A methionine in a surface loop of cytochrome b5 lay at the centre of this binding site, with other methionines, histidines and a phenylalanine around it. The binder was a 70-residue helical minibinder. All structures and binding outcomes described here came from computation, and none was measured.

Target sequence: MAKKVSQQELASNDGKNGKPAWFAYKGKVYDVTDSSFWMDGQHMGMHDAGKDLTEELDMAPHSSENFDRDNIKLVGDLE

Starting binder: SAYFSEEMIERLAGYDPRKFGILLAKLSDEDFPPEDVEKVRRYAALFRAGRISDEQMRELQMLVYAISPV

Modelled complex:
Amino acid sequence: MAKKVSQQELASNDGKNGKPAWFAYKGKVYDVTDSSFWMDGQHMGMHDAGKDLTEELDMAPHSSENFDRDNIKLVGDLE
Amino acid sequence: SAYFSEEMIERLAGYDPRKFGILLAKLSDEDFPPEDVEKVRRYAALFRAGRISDEQMRELQMLVYAISPV
Repeated sequence: MAKKVSQQELASNDGKNGKPAWFAYKGKVYDVTDSSFWMDGQHMGMHDAGKDLTEELDMAPHSSENFDRDNIKLVGDLE
Repeated sequence: SAYFSEEMIERLAGYDPRKFGILLAKLSDEDFPPEDVEKVRRYAALFRAGRISDEQMRELQMLVYAISPV
């Protein structure tokens, strides 16, 4: 059974001050703390952790298909 | 490029070059499509030497962003 992640829990995991870096995409929450592309809660200055990034990532030049294969881990479902 | 909005290009251009350098140092040839490897090598060398033009830097940043899983 998938973990449910509140909006508040999502926002608190913003990759700052030693916190994990999480983001939401199409109702799923992912942990990117171990990704080399994410530093200080930011993806190359383009995207911020702790947010629902569905619109931003759908507009980006890259597909979201790679979420399952790298240092990205599924956390649960966004409430 | 047709793949990047002007807003995205400007945000990439503003990314901290120290953080970009740390990221770039963790990447290798096999992270990039074969057709891009020579350009990435050349522009990465220019970046490390402090000799990269603004246009070359934008291209390098877009190439690196393009391989990102997010």

That central methionine was the target's Met44. Binder helices 1, 2 and 4 converged on it, with helix 1 also reaching the target's Met46 and Pro61, and helices 2 and 4 reaching its Phe37. Each round made a swap in the running best, initially the starting binder, and was compared with it.

In round 1, Met8Leu greatly reduced predicted binding. Met8, in helix 1, had rested against the target's Met46, Ala60 and Pro61, but the variant could not be placed with confidence. Leucine is similarly hydrophobic yet shorter and branched, so this patch may have needed methionine's reach and flexibility.

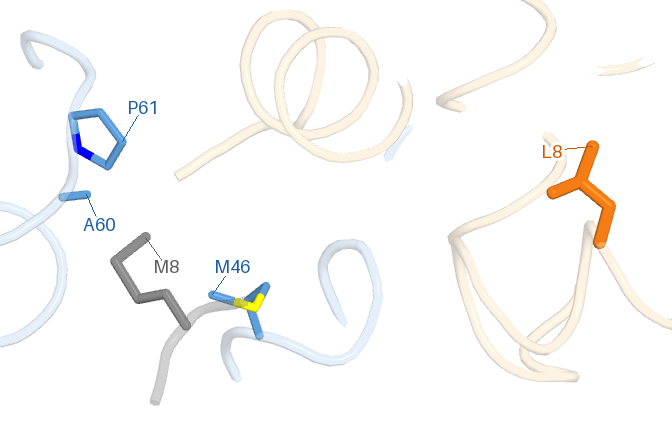
Met8Leu overlaid on the earlier pose near target Met46, Ala60 and Pro61, with the old side chain gray, the new one orange and target residues blue. Each close-up shows one of several predicted models, with close polar atoms joined by dashes; the description keeps to bonds found in a majority of the models.

Round 2, Lys26Phe, scored far below the starting binder. Lys26, in helix 2, had only grazed the target's Ser36, and phenylalanine left no reliable model of the complex. A rigid, nonpolar ring was perhaps a poor neighbour for a small hydroxyl side chain.

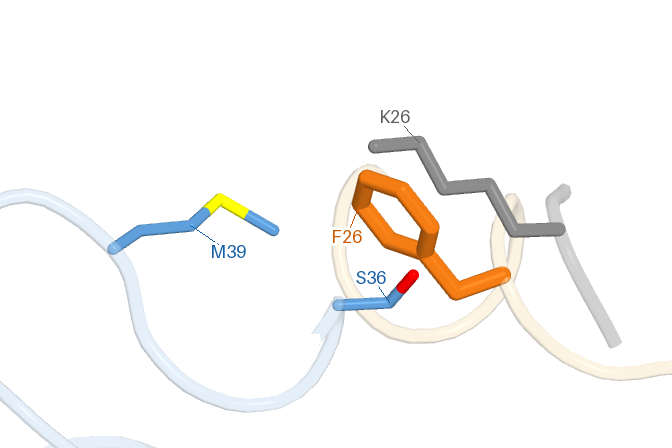
Lys26Phe overlaid on the earlier pose near target Ser36 and Met39.

With Lys26Asn in round 3, predicted binding was improved. Asparagine settled against the target's Ser36, suggesting that a short, neutral amide suited this polar spot better than a long, charged chain. Elsewhere, binder Val64 gained contact with the target's Phe37, while Met8 lost the target's Ala60 and Pro69 lost its Ile72. This variant became the running best, and Asn26 was carried forward.

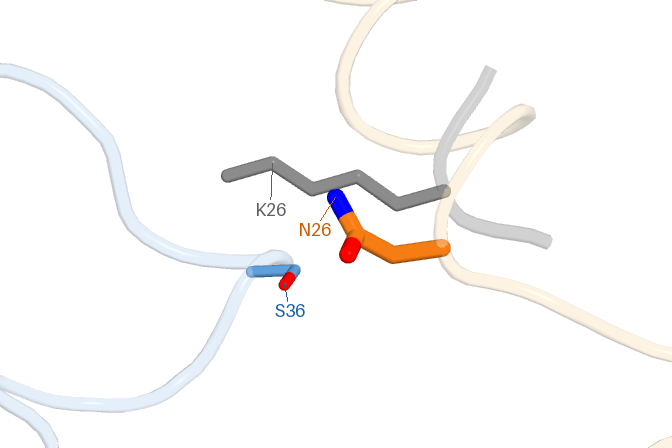
Lys26Asn beside target Ser36.

Tyr65Trp, in round 4, was predicted to bind far worse. From helix 4, Tyr65 had nestled among the target's His43, Met44, Met46, His47, Pro61 and His62, forming a hydrogen bond with His47. Tryptophan gave no dependable pose. It lacks tyrosine's hydroxyl, and its larger ring system may not have fitted the pocket.

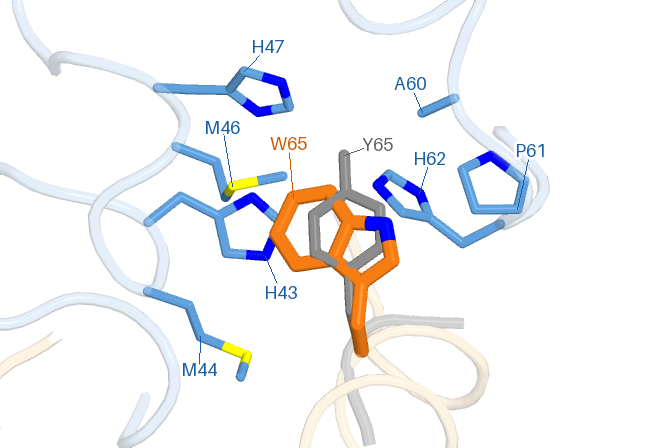
Tyr65Trp among target His43, Met44, Met46, His47, Ala60, Pro61 and His62.

Round 5 brought Arg11Leu and a large drop in predicted binding. Arg11, in helix 1, had lain against the target's Met46 and hydrogen-bonded to the backbone of Gly45 and Met46. Leucine kept the Met46 contact, but its side chain cannot form such bonds. Their loss was the likely cause, and new contacts from binder Pro69 to the target's Phe37 and Arg69 did not make up for it.

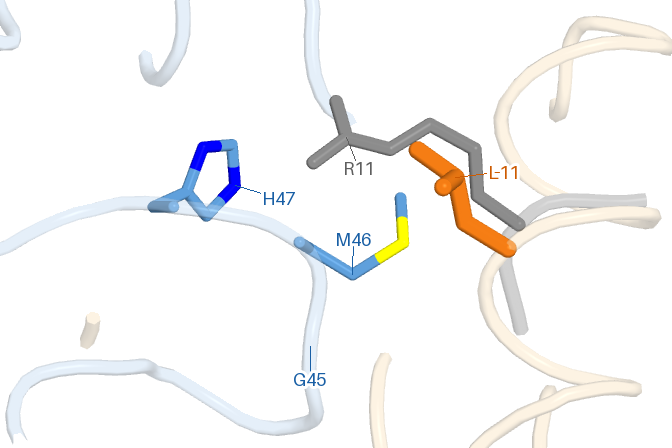
Arg11Leu near target Gly45, Met46 and His47.

In round 6, Leu23Met scored below the running best. Binder Leu23, in helix 2, had spanned the target's Ser36, Phe37 and Met44, whereas methionine touched only the latter two. Binder Val64 also lost Phe37, and Ile67 lost a backbone hydrogen bond to the target's Arg69. Leucine's compact, branched shape probably filled this space better.

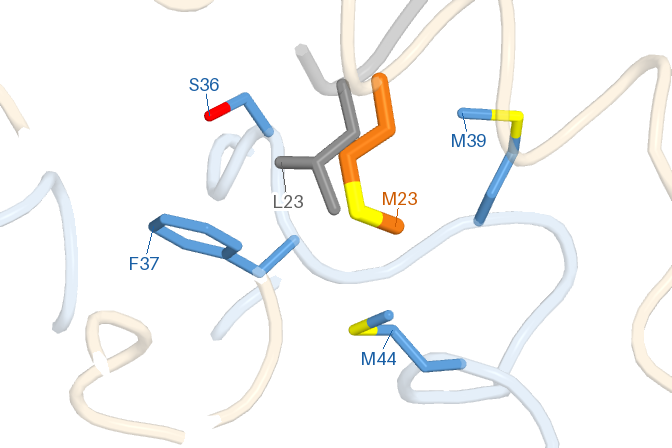
Leu23Met near target Ser36, Phe37, Met39 and Met44.

Ser68Arg, the swap in round 7, was expected to reduce affinity sharply. Ser68, in the binder's tail just past helix 4, had sat against the target's Phe37 and made a backbone hydrogen bond with its His62. No convincing pose emerged with arginine, possibly because there was too little room for a long side chain.

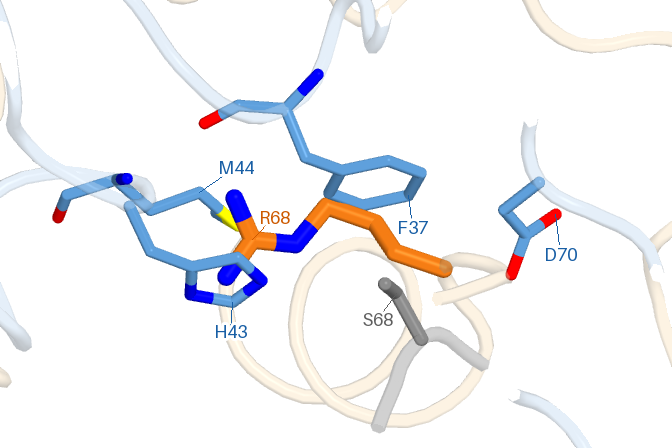
Ser68Arg overlaid on the earlier pose near target Phe37, His43, Met44 and Asp70.

Round 8, Ile67Thr, left predicted binding essentially unchanged. The smaller, more polar threonine gave up this helix 4 position's contact with the target's Phe37 but kept the backbone hydrogen bond to Arg69. Binder Val64 lost Phe37 too, while Pro69 picked up the target's Phe37, Arg69 and Ile72, which may have compensated. The running best kept Ile67.

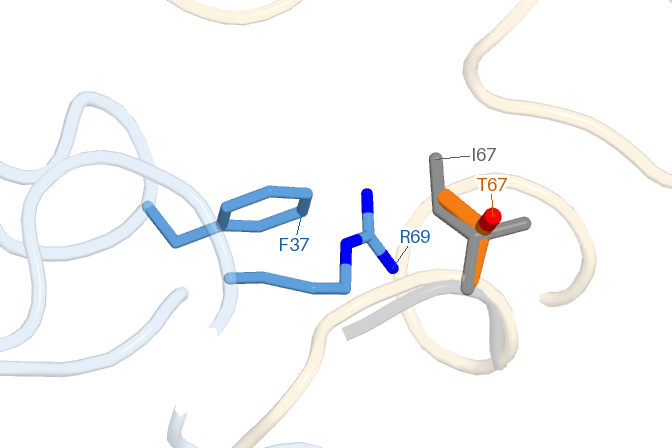
Ile67Thr near target Phe37 and Arg69.

Predicted binding fell steeply with Tyr65Met in round 9. Methionine still reached the target's His43, Met44 and Met46, but lost Pro61, His62 and all contact with His47, including the hydrogen bond. Together with the tryptophan result, this suggested that the pocket favored tyrosine's particular combination of a flat ring and a terminal hydroxyl.

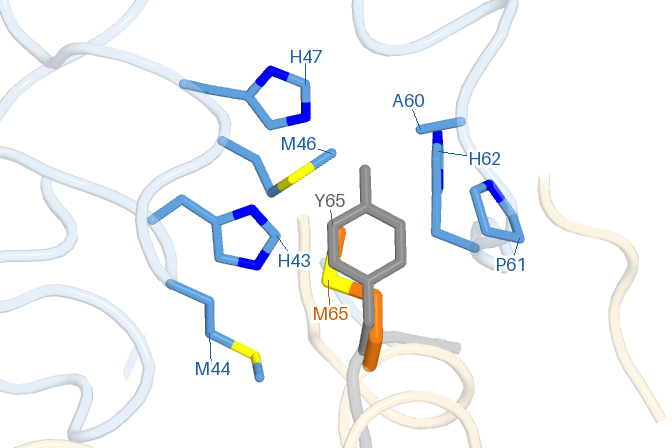
Tyr65Met among target His43, Met44, Met46, His47, Ala60, Pro61 and His62.

In round 10, Tyr15Asn scored far below the running best. Tyr15, in the loop after helix 1, had covered the target's Met44 and Gly45, and the asparagine variant had no trustworthy placement. Glycine leaves the backbone open for a ring to lie against, and a short amide probably could not cover the same surface.

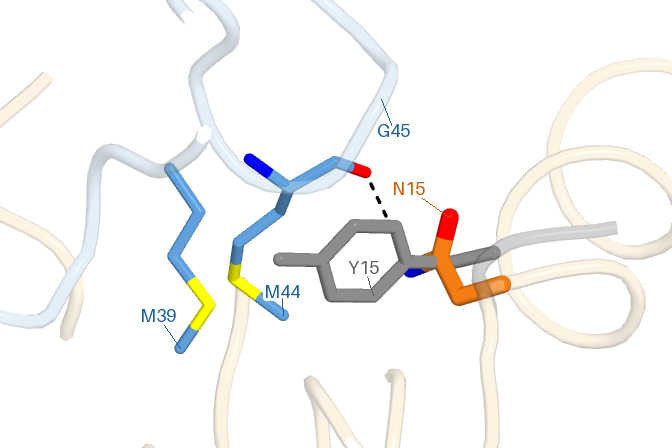
Tyr15Asn near target Met39, Met44 and Gly45.

Lys19Phe was predicted to bind worse in round 11. Lys19, in helix 2, had laid its hydrocarbon stem against the target's Met39 and formed a salt bridge with Asp40. Phenylalanine touched both residues but could not pair with the aspartate's negative charge, which likely explained the decline.

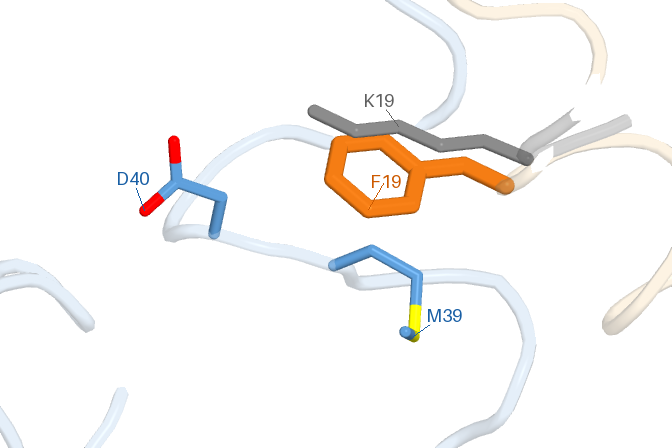
Lys19Phe beside target Met39 and Asp40.

Round 12, Leu27His, also reduced predicted binding. Like leucine, histidine at this loop position after helix 2 touched the target's Phe37. However, binder Asn26 lost Ser36, Val64 lost Phe37, and Ile67 lost its backbone hydrogen bond to Arg69. The more polar ring may have unsettled the hydrophobic cluster around Phe37.

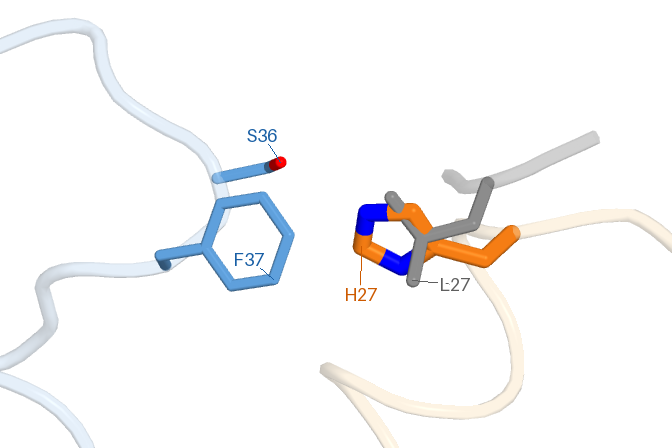
Leu27His near target Ser36 and Phe37.

In round 13, Ser68Tyr was expected to reduce affinity greatly. Where serine had met the target's Phe37 and His62, tyrosine left the binding mode uncertain, as arginine had. The similar result from two chemically different large residues pointed to limited space, although without reliable structures this remained an inference.

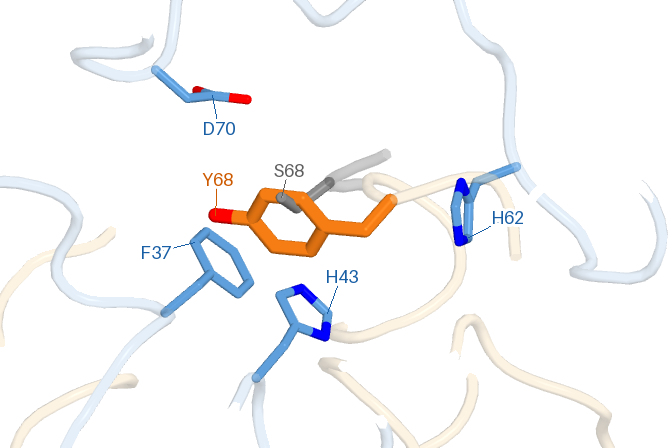
Ser68Tyr overlaid on the earlier pose near target Phe37, His43, His62 and Asp70.

Tyr15Ala, in round 14, was predicted to bind much worse. Removing the ring that covered the target's Met44 and Gly45 again left the complex without a credible pose. A small nonpolar residue thus fared like a small polar one, suggesting that the ring's broad surface was what mattered.

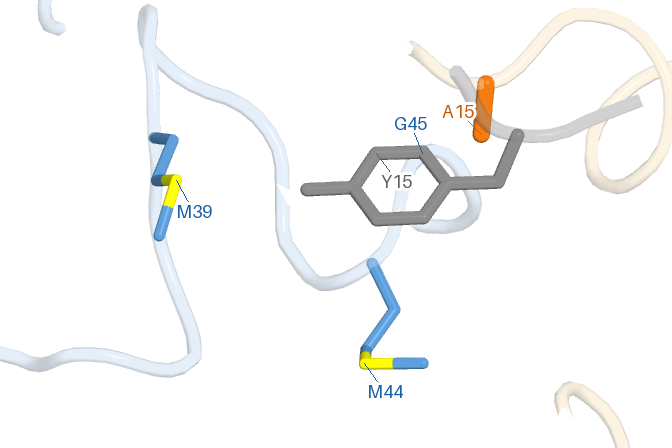
Tyr15Ala near target Met39, Met44 and Gly45.

With Leu23Phe in round 15, predicted binding was heavily reduced. The new ring kept the target's Phe37 and Met44 but, like methionine, lost Ser36. Other binder residues came away too: Leu12 from Met44, Asn26 from Ser36 and Leu27 from Phe37. The extra bulk may have held the surrounding surface off the target.

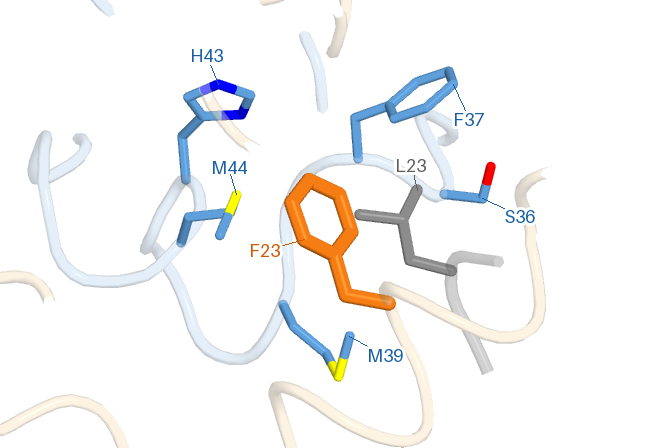
Leu23Phe near target Ser36, Phe37, Met39, His43 and Met44.

In round 16, Leu63Ile scored above the running best. Neither residue at this helix 4 position made lasting contact with the target. In the tail, binder Val70 gained a backbone hydrogen bond to the target's Trp38, while Ile67 lost its bond to Arg69. The contacts did not clearly explain the gain, though isoleucine might have shifted how the helix and tail sat. The swap was kept.

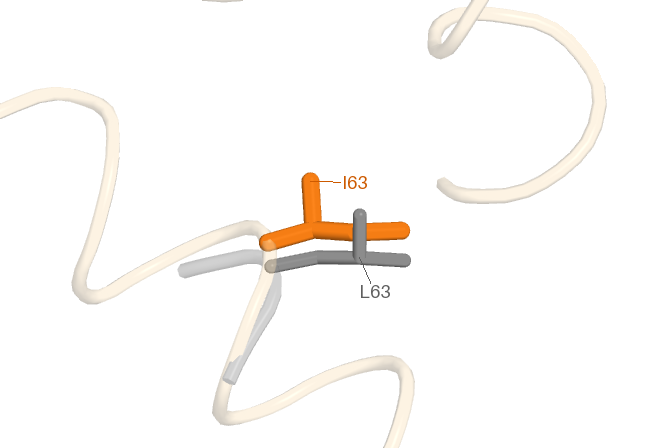
Leu63Ile, with no target residue near enough to be drawn.

The best design overall was therefore Lys26Asn+Leu63Ile. It was predicted to bind far better than the starting binder, and its interface was modelled with confidence.

Final binder: SAYFSEEMIERLAGYDPRKFGILLANLSDEDFPPEDVEKVRRYAALFRAGRISDEQMRELQMIVYAISPV

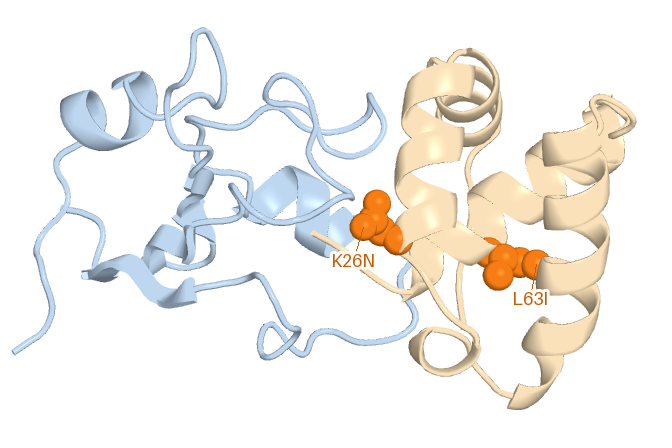
The whole final complex, with the target pale blue, the binder pale orange and the side chains that differ from the start as orange spheres.

Overall, the predictions favored a closely fitted hydrophobic surface around the target's Met44, Met46 and Phe37, supported by specific polar partners. On the binder, that meant tyrosine at 65 to fill the pocket and bond to target His47, and tyrosine at 15 to cover Met44 and Gly45. It also meant flexible methionine at 8 and leucines at 23 and 27. Binder Leu12, Phe20, Val64 and Val70 added hydrophobic contacts but were never varied.

The favored polar residues were binder Arg11 for the target's Gly45 and Met46 backbone, Lys19 for its Asp40, Asn26 beside its Ser36, and a small serine at 68. Position 67 tolerated threonine, and position 63 did better with isoleucine despite having no steady contact. The predictions argued against bulky rings at 23, 26 and 68, arginine at 68, histidine at 27 and small residues at 15. They also disfavored trading a hydrogen bond or salt bridge for hydrophobic contact alone, and even conservative swaps at 8, 23 and 65.